# Mutating a minibinder against a 2Fe-2S ferredoxin-type protein

The target, a 2Fe-2S ferredoxin-type domain-containing protein from Pseudomonadota: MPPLNIVTFEHNGQTIAVEPGTRLIAAARQAGIFITSDCGGAGECGKCFVTIRDAEAPTPLDLRHVPPDRLVDGARLSCQYIVRRDCSVYIPPGKRRLNRFD

The starting 76-residue binder: GPPDVRLRFDPDDPDKAILDVDGQEIPVDFKNPVQRVELDDGTTAIVLRLKNNGLIYVKVGDFPYQIVDGELVRLN

The target's site comprised loop residues D54, A55, A57 and P58, helical residues P60, L63, R64, P68, D69 and L71 to D73, and strand residue R76. The binder met it mainly with strands and adjoining loops. All structures and effects on binding described here were computed rather than measured.

Each mutant was compared with the template, the best design so far, which changed only where stated. Residues belong to the binder unless marked as the target's.

## 1. K51F and N52H

Predicted affinity decreased with K51F and N52H. In this loop, K51 had made a salt bridge with target D73 and a backbone hydrogen bond with target V72, while N52 hydrogen-bonded to the backbone of target A55. Phenylalanine cannot form that salt bridge, a possible cause, but the mutant had no reliable pose to inspect.

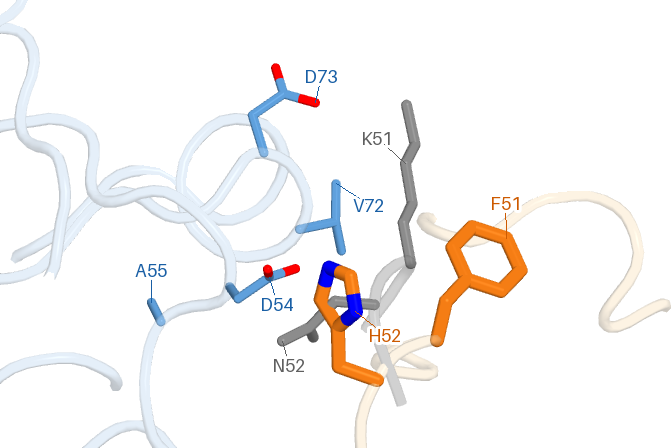
K51F and N52H near target D54, A55, V72 and D73, with old side chains gray, new ones orange and target residues blue. The close-ups each come from a single predicted structure, whose polar contacts are dashed; only those that persist from model to model count as bonds in the text.

## 2. L50Y and Y57L

L50Y with Y57L was predicted to destabilize the complex. These strand residues had shared target P58, with L50 also reaching target V72 and Y57 target L63. Exchanging their side chains may have spoiled the hydrophobic fit, although the new arrangement was uncertain.

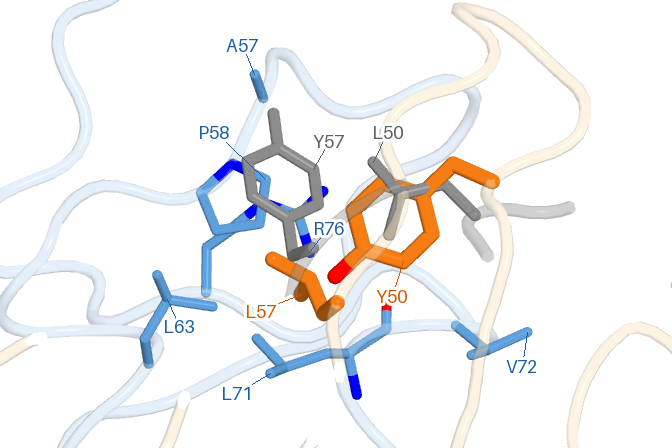
L50Y and Y57L near target P58, L63 and V72.

## 3. R36I and K59Q

The R36I, K59Q mutant was inferior by the score. Two positive charges left the strands: R36 had paired with target D69, and K59 had hydrogen-bonded to the backbone of target L63. Either could have mattered, and the mutant could not be placed confidently.

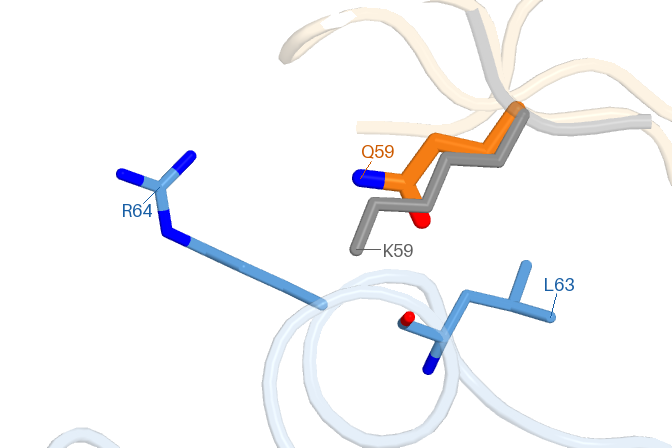
K59Q laid onto the template's pose, beside target L63 and R64.

## 4. Y57V and N76S

Y57V and N76S left predicted affinity about unchanged. Valine kept target L63 but lost target P58, while L48 picked up target P68. The terminal residue only grazed target P60, before and after. An aromatic ring at 57 therefore seemed dispensable here.

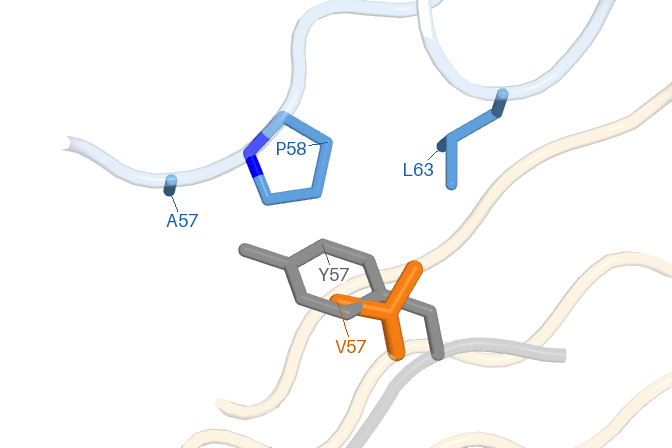
Y57V beside target A57, P58 and L63.

## 5. L48M, N52R and D62N

Together, L48M, N52R and D62N were predicted to bind worse. L48 had rested against target V72, N52 had bonded to target A55, and D62 lay at the fringe of target R64. Arginine may have been too long for the loop's hydrogen bond, but without a dependable pose the cause stayed open.

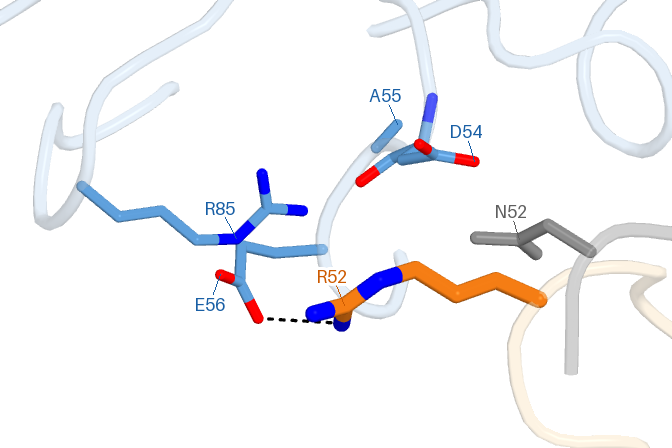
N52R near target D54, A55 and E56.

## 6. L50Y, P64E and N76L

A predicted loss followed L50Y, P64E and N76L, and no convincing pose emerged. Glutamate put a charge on a strand position that had packed against target L63, while tyrosine again enlarged the residue covering target P58 and V72. Both plausibly disturbed nonpolar packing. N76 had hardly been involved.

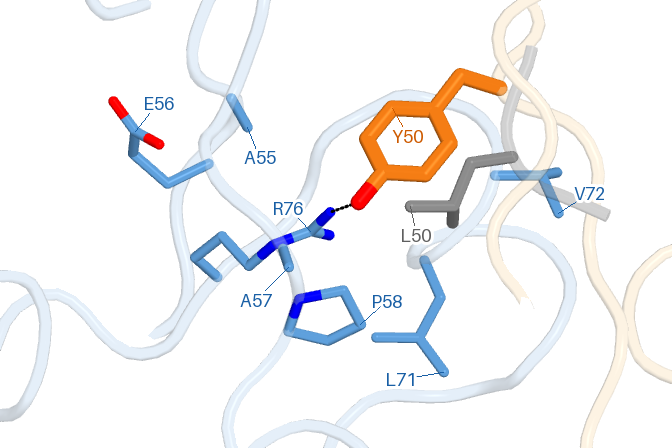
L50Y near target P58, L71 and V72.

## 7. P33A and L55E

P33A and L55E brought a large predicted gain and were carried forward. In its loop, A33 touched target V72 as proline had. On a strand, E55 just reached target A57, where leucine had made no lasting contact, and K51 added packing against target D73. These small shifts did not explain so large a gain.

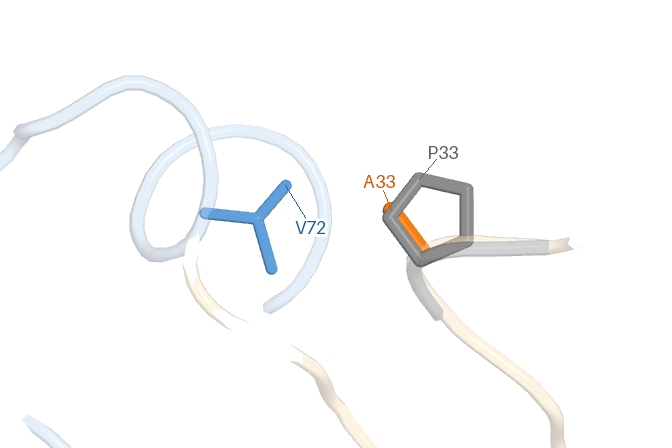
P33A beside target V72.

## 8. K51Y, Y57L and D62V

Predicted affinity fell sharply with K51Y, Y57L and D62V. The template had salt bridges from K51 to target D73 and from D62 to target R64, and neither replacement could sustain one. That seems a likelier cause than shrinking position 57, where valine had earlier been tolerated, but the pose was unresolved.

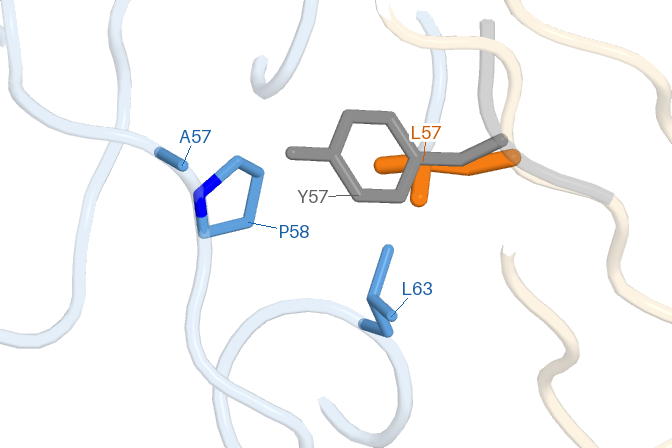
Y57L beside target A57, P58 and L63.

## 9. R49W and K51Y

R49W with K51Y was predicted to bind far worse, and its placement was unreliable. Strand residue R49 had only brushed target V72, whereas K51 was closely engaged with target V72 and D73. Every aromatic substitution at 51 had accompanied a loss, suggesting a need for the lysine, though none was tested alone.

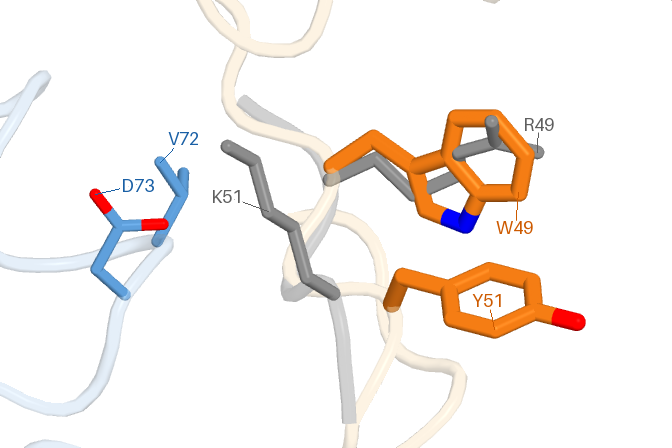
K51Y and R49W laid onto the template's pose, near target V72 and D73.

## 10. D12N and P64V

D12N and P64V were predicted to stabilize the complex and joined the template. Loop position 12 stayed off the interface. V64 kept target L63 and added target P60, and K59 moved its hydrogen bond to the backbone of target R64, also packing against that residue. Valine suits both a strand and a nonpolar patch, making it the likelier, though unproven, contributor.

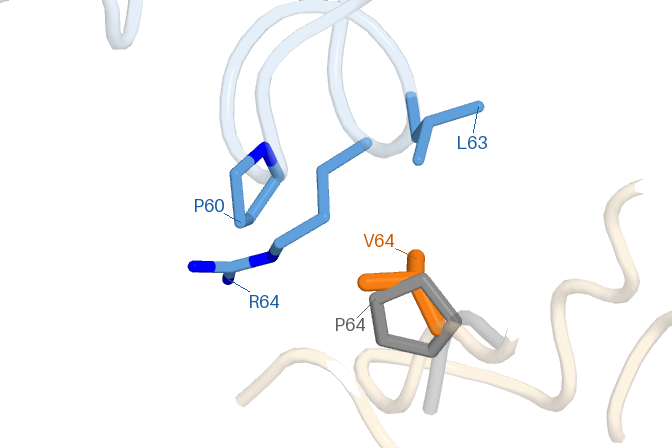
P64V beside target P60, L63 and R64.

## 11. A33P, R36V and F63Y

A33P, R36V and F63Y gave a large predicted loss. Position 33 skimmed target V72 with either side chain, and strand position 63 had no stable target contact. V36 gave up the salt bridge with target D69, and N52 lost a hydrogen bond it had been making to target D54. The missing polar contacts were plausible causes, but restoring proline could also have contributed.

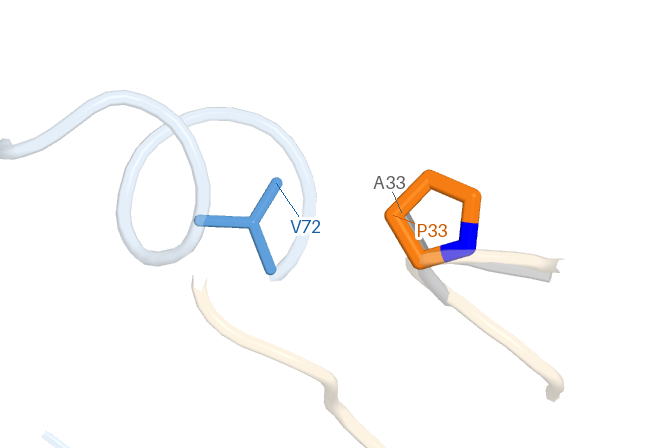
A33P beside target V72.

## 12. A33F and Y57M

With A33F and Y57M, predicted affinity decreased. F33 packed more fully against target V72, and M57 retained target P58 and L63. Packing also grew elsewhere, but K59 lost its hold on target R64. The added hydrophobic contact apparently did not compensate.

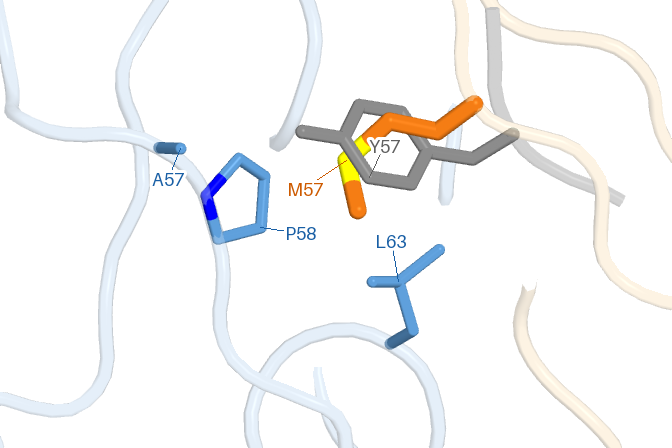
Y57M beside target A57, P58 and L63.

## 13. R36Y and N52D

The R36Y, N52D mutant was far inferior by the score. Y36 only glanced off target P68 and D69, without arginine's salt bridge. D52 replaced a hydrogen bond to target D54 with a nearby like charge, and K59 stopped packing against target R64. Both mutations probably suited these acidic target residues poorly.

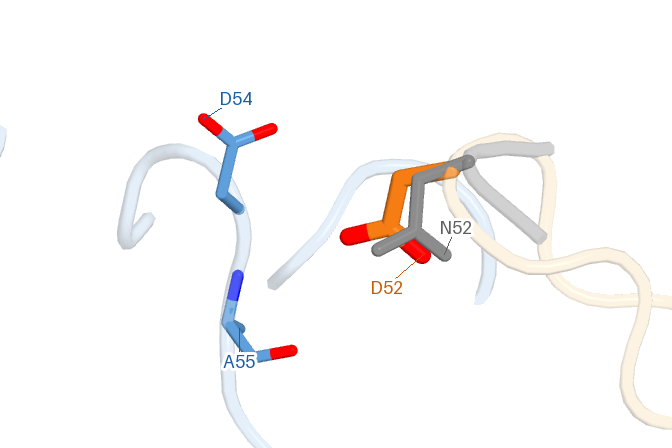
N52D near target D54 and A55.

## 14. R49H and N76K

R49H and N76K were predicted to destabilize the complex greatly, leaving no trustworthy pose. R49 had been marginal to target V72, and N76 to target P60 and R64. Lysine might have repelled that arginine, but such light contacts explained little.

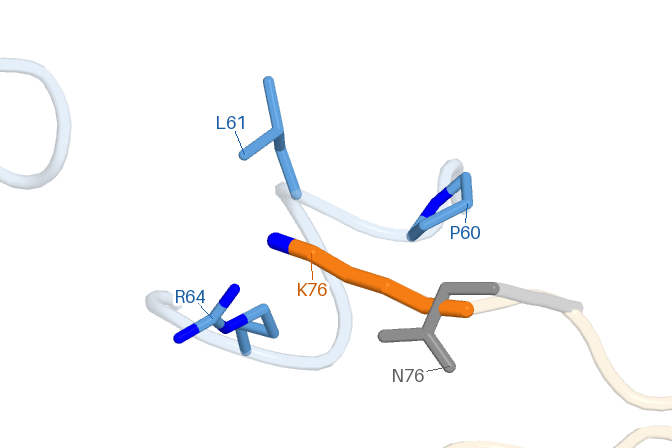
N76K near target P60, L61 and R64.

## 15. E55Q and L75E

Predicted affinity dropped steeply with E55Q and L75E. Q55 lost the faint contact with target A57. In the terminal loop, leucine had lightly touched target P60 and L63, but glutamate reached only the latter. V64 also lost target P60, and K59 returned to the backbone of target L63. A charge beside this nonpolar patch may have unsettled it.

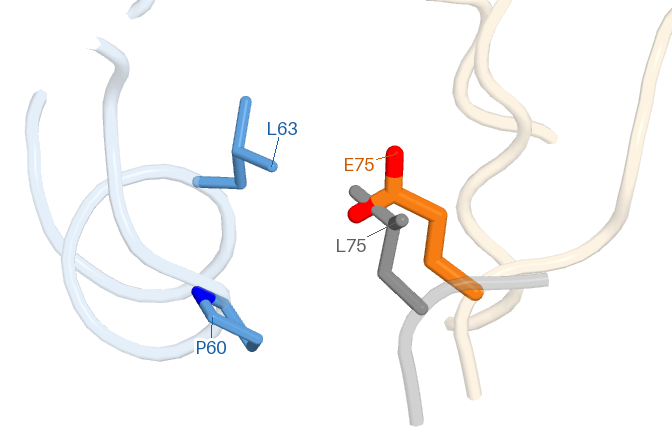
L75E near target P60 and L63.

## 16. A33F, K59Q and L75R

A33F, K59Q and L75R were predicted to bind much worse, with the binder's position in doubt. Glutamine may have been too short to reproduce K59's hydrogen bond to the backbone of target R64. Arginine also charged the position bordering target P60 and L63, and phenylalanine added bulk near target V72.

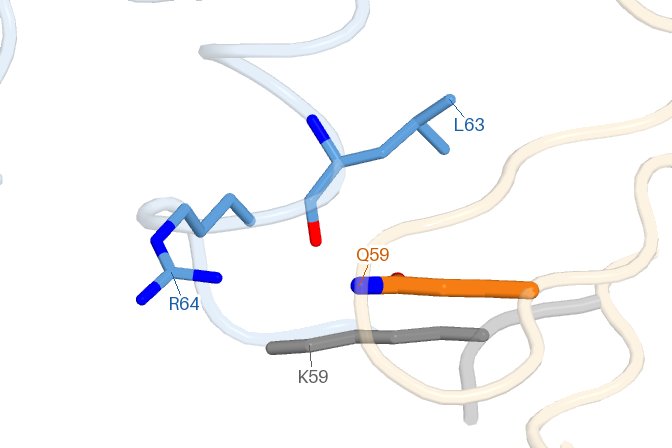
K59Q beside target L63 and R64.

## 17. R36Y, K59F and L75I

A large predicted loss came with R36Y, K59F and L75I. No credible pose was found, but tyrosine cannot form a salt bridge with target D69, and phenylalanine's side chain cannot hydrogen-bond to the backbone of target R64. These seemed more consequential than the conservative change at peripheral position 75.

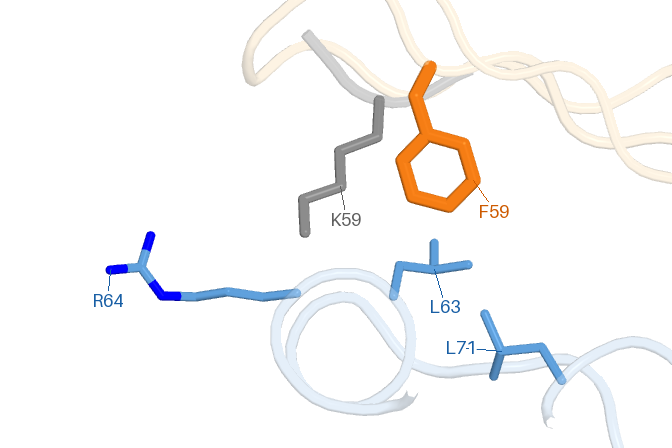
K59F near target L63, R64 and L71.

## 18. L7I, N53T and I56L

Predicted affinity increased with L7I, N53T and I56L, which were kept. Strand positions 7 and 56 and loop position 53 made no consistent target contact before or after. L48 gained target P68, while N52 lost its bond to target D54. The contacts did not explain the gain, which may have reflected adjustments within the binder.

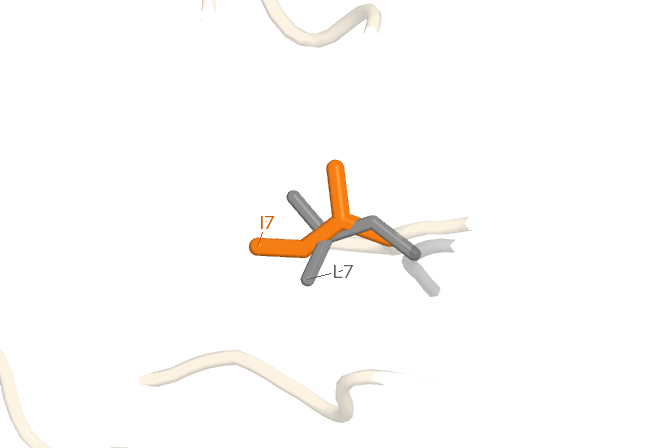
L7I, with no target residue close enough to be drawn.

## What this target wants from a binder

Mutant 18 was the best design, predicted to bind far better than the start and with a confidently modelled interface. It carried L7I, D12N, P33A, N53T, L55E, I56L and P64V.

Its sequence: GPPDVRIRFDPNDPDKAILDVDGQEIPVDFKNAVQRVELDDGTTAIVLRLKNTGELYVKVGDFVYQIVDGELVRLN

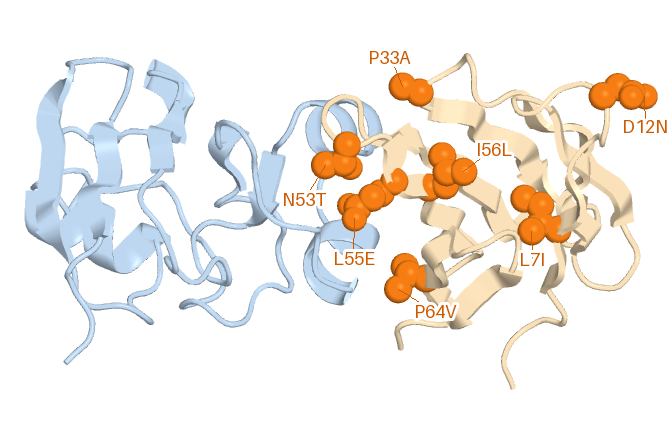
The final complex, with the target pale blue, the binder pale orange and side chains that differ from the start as orange spheres.

The predictions favor hydrophobic coverage of two target patches. A33, V34, I46, L48 and L50 covered target P68 and V72, while L50, Y57 and V64 covered target P58, P60 and L63. Compact nonpolar side chains appeared to suit 33 and 64, and 57 tolerated valine in one mutant.

Around these patches, the predictions favor complementary charges: R36 for target D69, K51 for target D73 and D62 for target R64, with K59 hydrogen-bonding to the target's backbone.

They disfavor replacing those charged residues, aromatic bulk at 33 or 50, an acid at 52, and charge at 64 or 75. Because every mutant combined mutations, each of these preferences remains an inference.